# Reading the interface of a minibinder and a BadM/Rrf2 regulator

The target is a transcriptional regulator of the BadM/Rrf2 family from Thermodesulfobacteriales, possibly represented here by a single domain. Nothing here is measured: every structure and outcome is a prediction.

Target sequence: MRISRATDYGVRLVVYLAENPKRIIPRTEIAREMDIPGEFLAKIAQNLAKAGIIEIKQGRAGGYLLRRDPSELSLLEVVEALEGEICLNVCVGKPEACHLSKNCKVHLVWEAARDGLRKLLKGIPIANLKFSL

Starting design: GKTFKVELTAKGFEKMYDKVDDMVDDYDLKDDEEVEEIYDEAEDALEEFKEAAKRNDPSAPVKGAVVILFFKLLLTLLTGEDVEFVIVIRA

Predicted structure:
Amino acid sequence: MRISRATDYGVRLVVYLAENPKRIIPRTEIAREMDIPGEFLAKIAQNLAKAGIIEIKQGRAGGYLLRRDPSELSLLEVVEALEGEICLNVCVGKPEACHLSKNCKVHLVWEAARDGLRKLLKGIPIANLKFSL
Amino acid sequence: GKTFKVELTAKGFEKMYDKVDDMVDDYDLKDDEEVEEIYDEAEDALEEFKEAAKRNDPSAPVKGAVVILFFKLLLTLLTGEDVEFVIVIRA
Repeated sequence: MRISRATDYGVRLVVYLAENPKRIIPRTEIAREMDIPGEFLAKIAQNLAKAGIIEIKQGRAGGYLLRRDPSELSLLEVVEALEGEICLNVCVGKPEACHLSKNCKVHLVWEAARDGLRKLLKGIPIANLKFSL
Repeated sequence: GKTFKVELTAKGFEKMYDKVDDMVDDYDLKDDEEVEEIYDEAEDALEEFKEAAKRNDPSAPVKGAVVILFFKLLLTLLTGEDVEFVIVIRA
């Protein structure tokens, strides 16, 4: 299982906004300060906005603004806004594609691990994260 | 059930990896194909976590959670019991 580069960049974006919660931050500042390639940033922001995590402000003084309280926004919400629902392996999503699915005990272990991962991320508010390059 | 506490640092996760590794060795399961595959995934995840933690990337807790998932898989397969991990983030 691997977390995408887009998710890494999205977490950076949200943490930077959380450290400046009242300021509309220009896209160019975020790309520079958080070392996010420009080709990823627009798509990441669109996904976060669709999830209600950030607001995209248009125009000359535009940029990104955090819409959520960092103490109430969990790391899980950010990750799932960018990855979709966390899926640990192909057997959970498509049991016919994996002969491990014939063993119900192994399938249950993977489902429990997925639930544990989600619970662990849900327990981490964005406010607890710091970014210092 | 047992609860393991892991500090969100490269050193903390390395110490936990070593502890899990010792437990796996005690059960003589390293020759099992499924255990070996999970082990390879855990090592890859640990390296990604260490890289993110060393550069203070805020994604490090996400990568740490993936490492813990594989520790949990290994220990659950060995003991048949669910174990709990807690990531400790220092202020």

This 91-residue minibinder meets the target mainly through helix 3. Its Val62, Ala65, Val66, Ile68, Leu69 and Leu73 lie against a largely nonpolar surface that includes target Ile3, Leu88, Val109, Trp110, Leu117, Leu120 and Leu121. Toward one end, binder Glu48, Asp57 and Lys63 form salt bridges with target Arg2, Arg12 and Asp8, respectively.

Each variant is built on the current lead, the best design so far, and compared with it. Mutations are always in the binder.

## 1. Asp57→Ser

Asp57, in the loop before helix 3, forms a salt bridge with target Arg12. With Asp57→Ser, the binder is predicted to bind the target less avidly. Serine only grazes target Asp8, and the loss of a negative partner for Arg12 is the likely cost. The starting design remains the current lead.

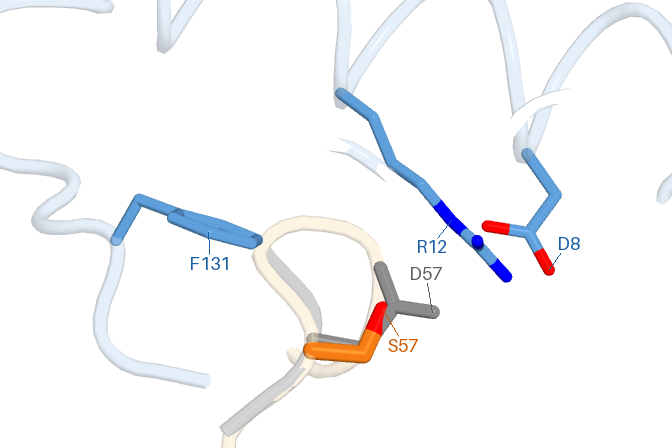
Asp57→Ser near target Asp8, Arg12 and Phe131, with the old side chain gray, the new one orange and target residues blue. These views use one predicted model apiece and draw its polar contacts as dashes; the text follows the consensus of the predictions, so the two can differ.

## 2. Leu69→Ala + Phe70→Tyr + Lys72→His

All three positions are in helix 3. Leu69 rests against target Leu88, Ala113 and Leu117, Phe70 brushes target Met1 and Trp110, and Lys72 just reaches target Ala112. With these mutations, the modelled binder grips the target better, and the variant becomes the current lead.

Ala69 keeps the contact with Leu88, Tyr70 hydrogen-bonds to the backbone of Met1, and His72 settles against Ala113. Elsewhere, binder Glu34 meets target Leu100. The new hydroxyl may anchor the helix while the smaller residue at 69 lets it seat differently, but no single mutation can be given the credit.

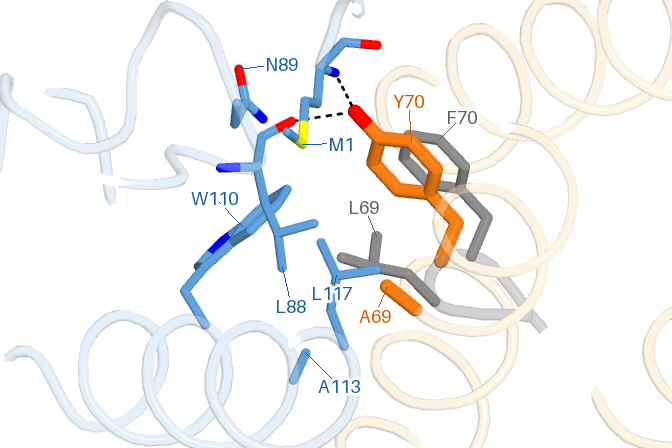
Leu69→Ala + Phe70→Tyr among target Met1, Leu88, Trp110, Ala113 and Leu117.

## 3. Lys63→Gln

Lys63, in helix 3, pairs with target Asp8. Under Lys63→Gln, predicted affinity goes down. Glutamine lies against target Ile3, and binder Pro58 picks up target Phe131, but these contacts apparently cannot replace a salt bridge. The lysine stays.

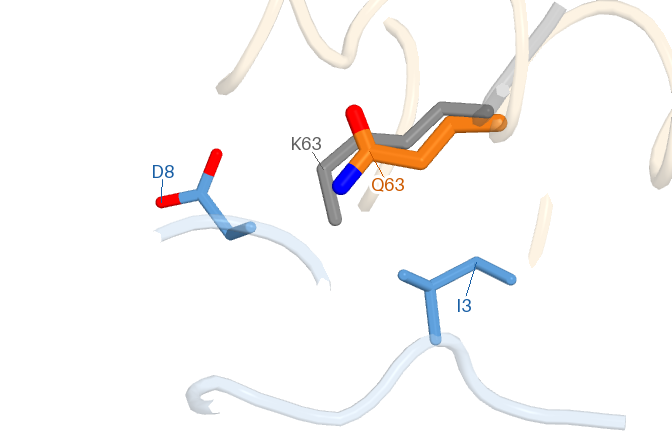
Lys63→Gln beside target Ile3 and Asp8.

## 4. Glu34→Asp

Glu34, in helix 2, leans on target Leu100. This mutation is expected to leave the stability of the complex about unchanged. Aspartate, one methylene shorter, has no lasting contact with the target, which suggests that touching Leu100 is worth little. The current lead keeps Glu34.

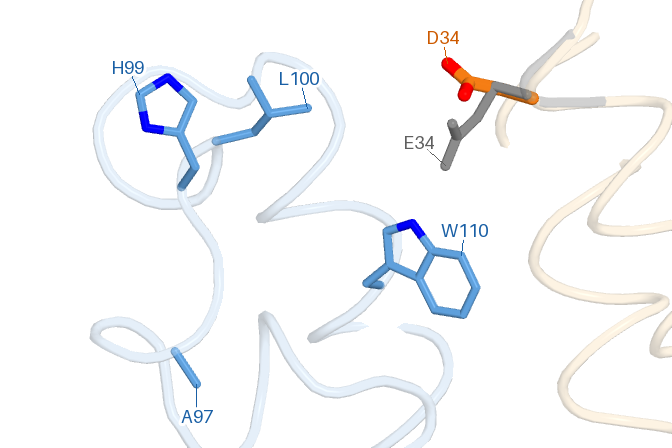
Glu34→Asp near target Ala97, His99, Leu100 and Trp110.

## 5. Ala65→Leu

Ala65, in helix 3, sits against target Leu120 and Leu121. After Ala65→Leu, the computed affinity is lower. Leucine keeps both neighbors and adds target Ile124, while binder Pro58 gains target Phe131 and binder Ala69 gains target Leu117. These added contacts do not explain the decline, though the larger side chain may strain a close fit. Alanine is retained.

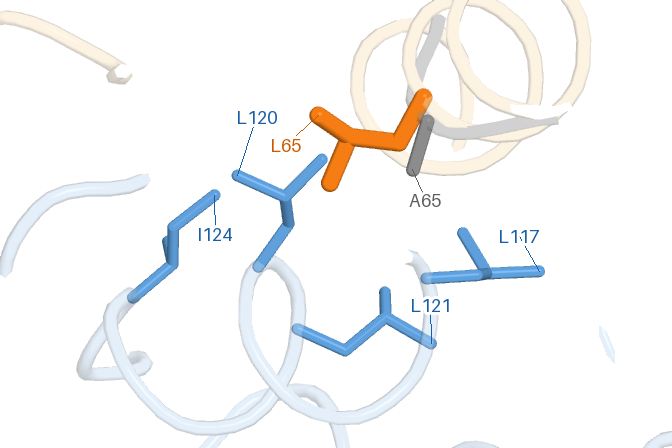
Ala65→Leu among target Leu117, Leu120, Leu121 and Ile124.

## 6. Leu77→Phe

Leu77, in helix 3, touches target Val109. For this variant, predicted affinity is similar to that of the current lead. Phenylalanine also touches Val109, and the contact between binder Glu34 and target Leu100 disappears. Either side chain seems long enough to cover the valine, and the mutation is not carried forward.

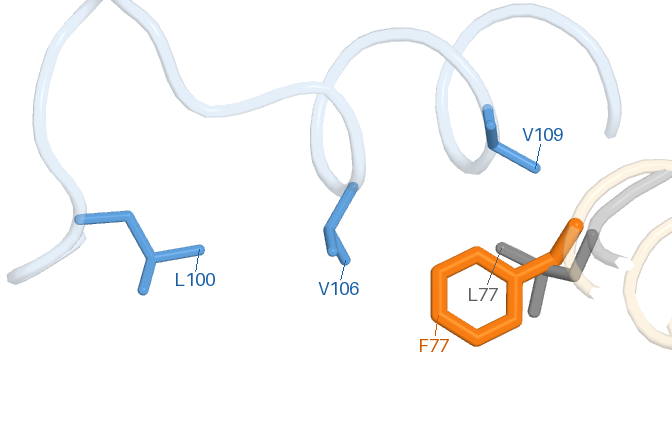
Leu77→Phe near target Leu100, Val106 and Val109.

## 7. Ser59→Ala

Ser59, near the start of helix 3, lies against target Asp8. With Ser59→Ala, the binder is expected to bind much as before. Alanine makes the same contact, while binder Glu34 again loses target Leu100. The hydroxyl appears dispensable in this design, but with nothing gained, Ser59 stays.

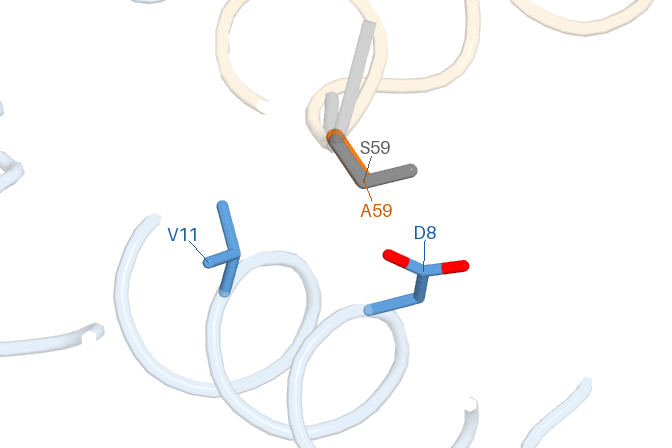
Ser59→Ala beside target Asp8 and Val11.

## 8. Ile38→Val + Asp57→Thr + Leu73→Lys

Ile38, in helix 2, contacts target Trp110, and Asp57 pairs with target Arg12. Leu73, in helix 3, covers target Val109, Trp110 and Ala113. With these mutations, the binder is predicted to grip the target far worse, and none is kept.

No reliable binding arrangement emerges, so new contacts cannot be described. Threonine removes the charge at 57, as serine did, and lysine would bring a charge onto a nonpolar patch. Both are plausible causes, but their effects cannot be separated from each other or from the trimming of Ile38.

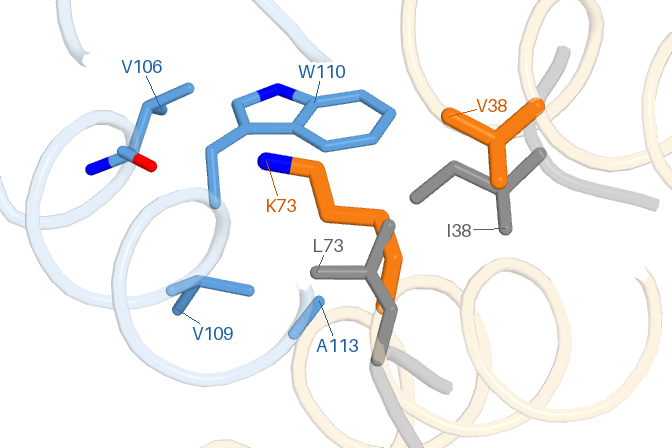
Leu73→Lys + Ile38→Val with target Val106, Val109, Trp110 and Ala113.

## 9. Ala45→Arg

Ala45, in helix 2, has no persistent contact with the target. Under Ala45→Arg, predicted affinity goes up, and this variant becomes the current lead.

Arginine reaches target Arg2 and lies against it, and binder Ala69 gains target Leu117. Like charges normally repel, but arginines can stack, and binder Glu48 may offset the charge through its own pairing with Arg2. The added packing could therefore outweigh the repulsion.

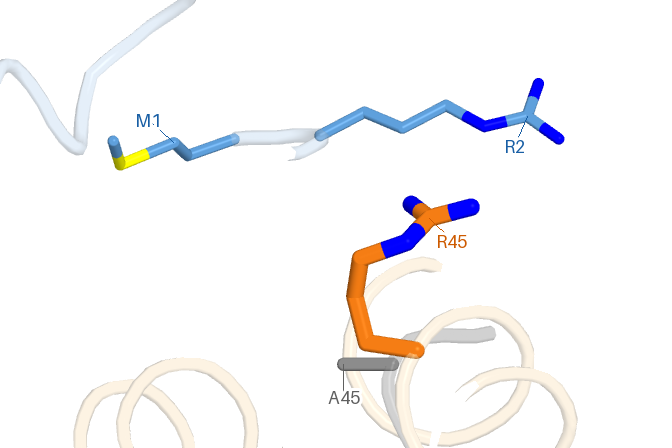
Ala45→Arg beside target Met1 and Arg2.

## 10. Leu77→Val

Leu77 still rests on target Val109. In the prediction, Leu77→Val destabilizes the complex. The shorter valine scarcely reaches Val109, and its β-branched shape is also less suited to a helix. Since phenylalanine was tolerated, this position seems to need a nonpolar side chain with enough reach. Leucine remains.

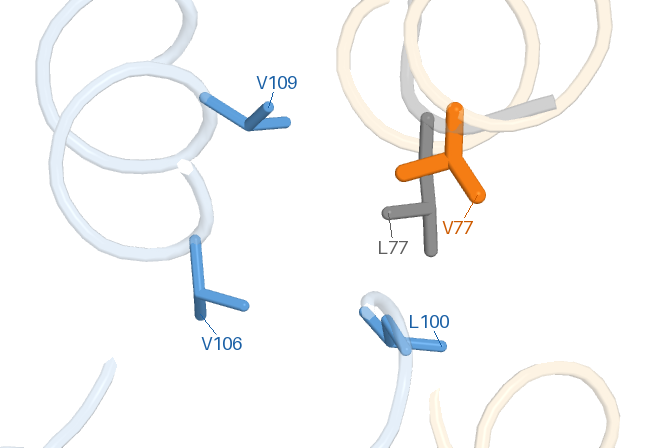
Leu77→Val near target Leu100, Val106 and Val109.

## 11. Arg45→Leu + Asn56→Gln + Ser59→Arg

Arg45 lies along target Arg2, the loop residue Asn56 touches target Ser132, and Ser59 sits against target Asp8. After these mutations, predicted affinity is far lower, and the current lead stands.

The binder has no dependable placement on the target. Arginine at 59 might seem a match for Asp8, but it may be too bulky where serine and alanine both fit, and it could repel target Arg12. Giving up Arg45 may also matter. The three effects cannot be told apart.

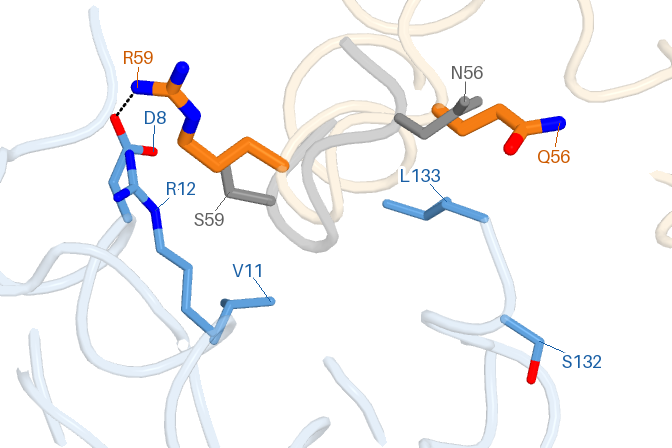
Ser59→Arg + Asn56→Gln near target Asp8, Val11, Arg12, Ser132 and Leu133.

## 12. His72→Phe

His72 rests on target Ala113. For His72→Phe, computed affinity is lower than that of the current lead.

Phenylalanine covers target Ala112 as well as Ala113, and binder Tyr70 gains target Leu88 and Trp110. However, binder Ala69 loses target Leu117, and the salt bridge between binder Glu84 and target Lys119 breaks. The larger ring may shift the binder enough to cost more than it adds. Histidine is kept.

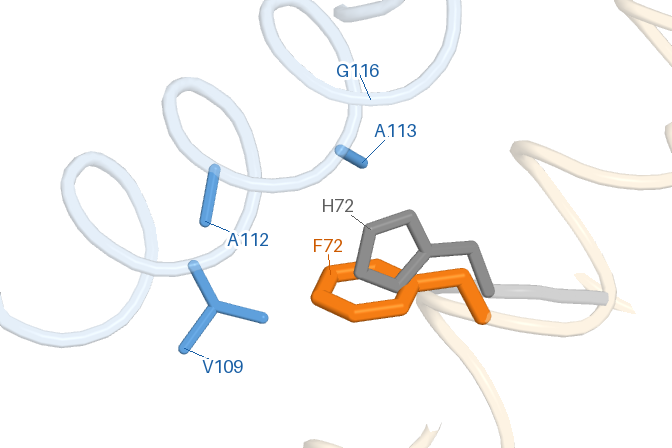
His72→Phe facing target Val109, Ala112, Ala113 and Gly116.

## 13. Ala69→Tyr

Ala69 now touches target Leu88 and Leu117. With Ala69→Tyr, the modelled binder binds less avidly.

Tyrosine leaves Leu88 and spreads across target Trp110, Ala113, Arg114 and Leu117. Meanwhile, binder Glu41 loses its hydrogen bond to the backbone of target Met1, and binder Ala65 loses target Leu120. The ring probably acts as a wedge, making contacts of its own while lifting others away. Ala69 stays.

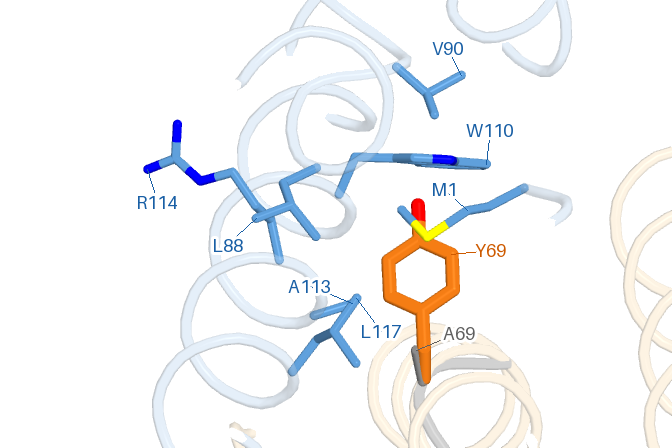
Ala69→Tyr among target Met1, Leu88, Trp110, Ala113, Arg114 and Leu117.

## 14. Ile68→Val

Ile68, in helix 3, lies against target Leu120. With Ile68→Val, the binder is expected to grip the target worse. Valine touches the same leucine, so the contacts alone give no explanation, though with one carbon fewer it may bury less nonpolar surface. Isoleucine is retained.

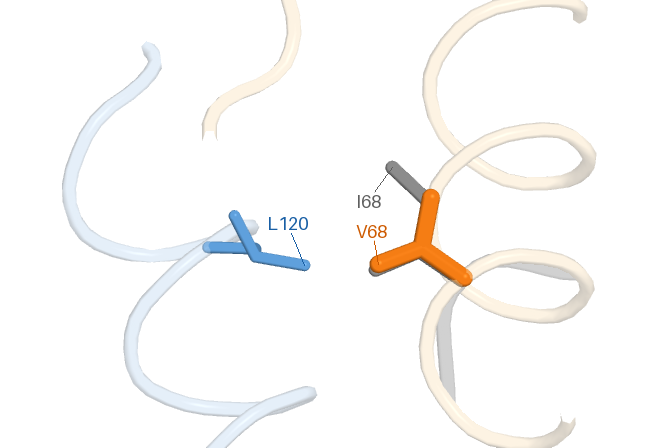
Ile68→Val beside target Leu120.

## 15. Leu73→Phe

Leu73 covers target Val109, Trp110 and Ala113. Under Leu73→Phe, computed affinity goes up, making this variant the current lead.

Phenylalanine keeps Val109 and Trp110 and trades Ala113 for target Val106. Elsewhere, binder Asp32 hydrogen-bonds to target His99, binder Pro58 meets target Val11, and binder Tyr70 meets Trp110. A broad, uncharged ring probably suits this patch of valines and tryptophan, which is also consistent with the poor result of the variant containing Lys73.

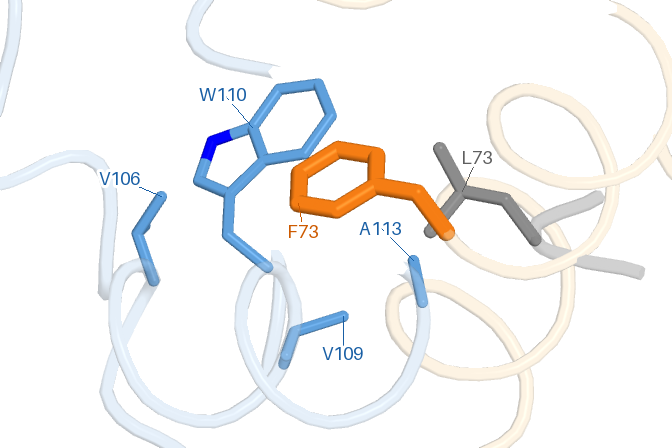
Leu73→Phe with target Val106, Val109, Trp110 and Ala113.

## 16. Glu48→Asp

Glu48, in helix 2, lies against target Arg2 and forms a salt bridge with it. Glu48→Asp is predicted to stabilize the complex, and it is carried forward.

Aspartate keeps the salt bridge without the accompanying packing. Binder Lys63 gains target Ile3 and binder Val66 gains target Leu117, while binder Glu34 loses target Leu100. The shorter acid may hold Arg2 with less flexibility, or let helix 3 settle more closely.

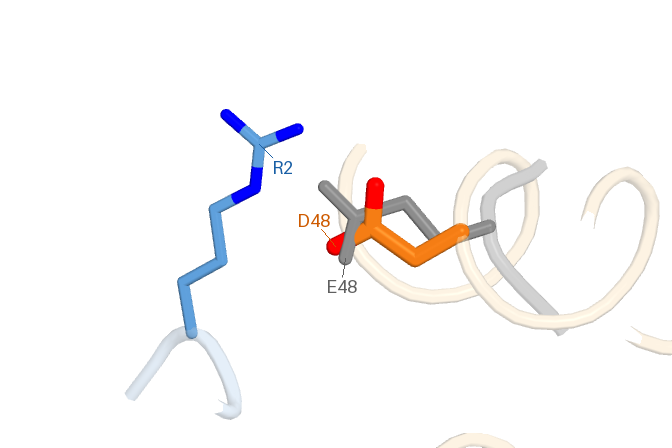
Glu48→Asp beside target Arg2.

## The resulting design

The best design overall is variant 16, which carries Ala45→Arg + Glu48→Asp + Leu69→Ala + Phe70→Tyr + Lys72→His + Leu73→Phe. Its predicted binding is far better than that of the starting design, and its interface is modelled with confidence.

Final design: GKTFKVELTAKGFEKMYDKVDDMVDDYDLKDDEEVEEIYDEAEDRLEDFKEAAKRNDPSAPVKGAVVIAYFHFLLTLLTGEDVEFVIVIRA

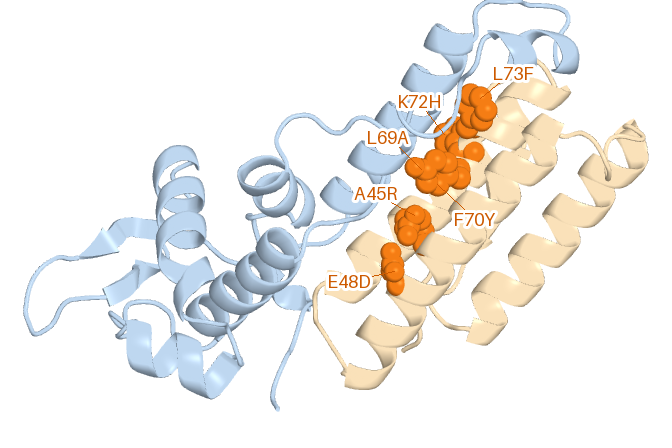
The final complex, with the target pale blue, the binder pale orange and the side chains that differ from the start as orange spheres.

## What this target wants from a binder

The predictions favor a helix whose side chains vary in size to match the target's nonpolar surface. Alanine does better than leucine at binder position 65, facing target Leu120 and Leu121, and better than tyrosine at 69, facing target Leu88 and Leu117. More bulk is favored nearby: isoleucine at 68 against target Leu120, phenylalanine at 73 against target Val106, Val109 and Trp110, and leucine or phenylalanine at 77. Binder Val62 and Val66 also line this surface, though they are never varied. Binder Tyr70 and His72 belong to a favorable combination, and histidine is preferred to phenylalanine at 72.

At the polar end, the predictions favor binder Asp57 opposite target Arg12, binder Lys63 opposite target Asp8, and binder Asp48 and Arg45 around target Arg2. Serine or alanine serves at binder position 59, and contact between position 34 and target Leu100 seems optional.

The changes to avoid, by these predictions, are removing the charges at binder positions 57 and 63, enlarging 65, placing a large ring at 69, and shortening 68 or 77 to valine. Lysine at 73 and arginine at 59 are suspect, although each appears only in combination. Extra contacts do not by themselves raise predicted affinity, so a larger side chain should be judged by what happens across the whole interface.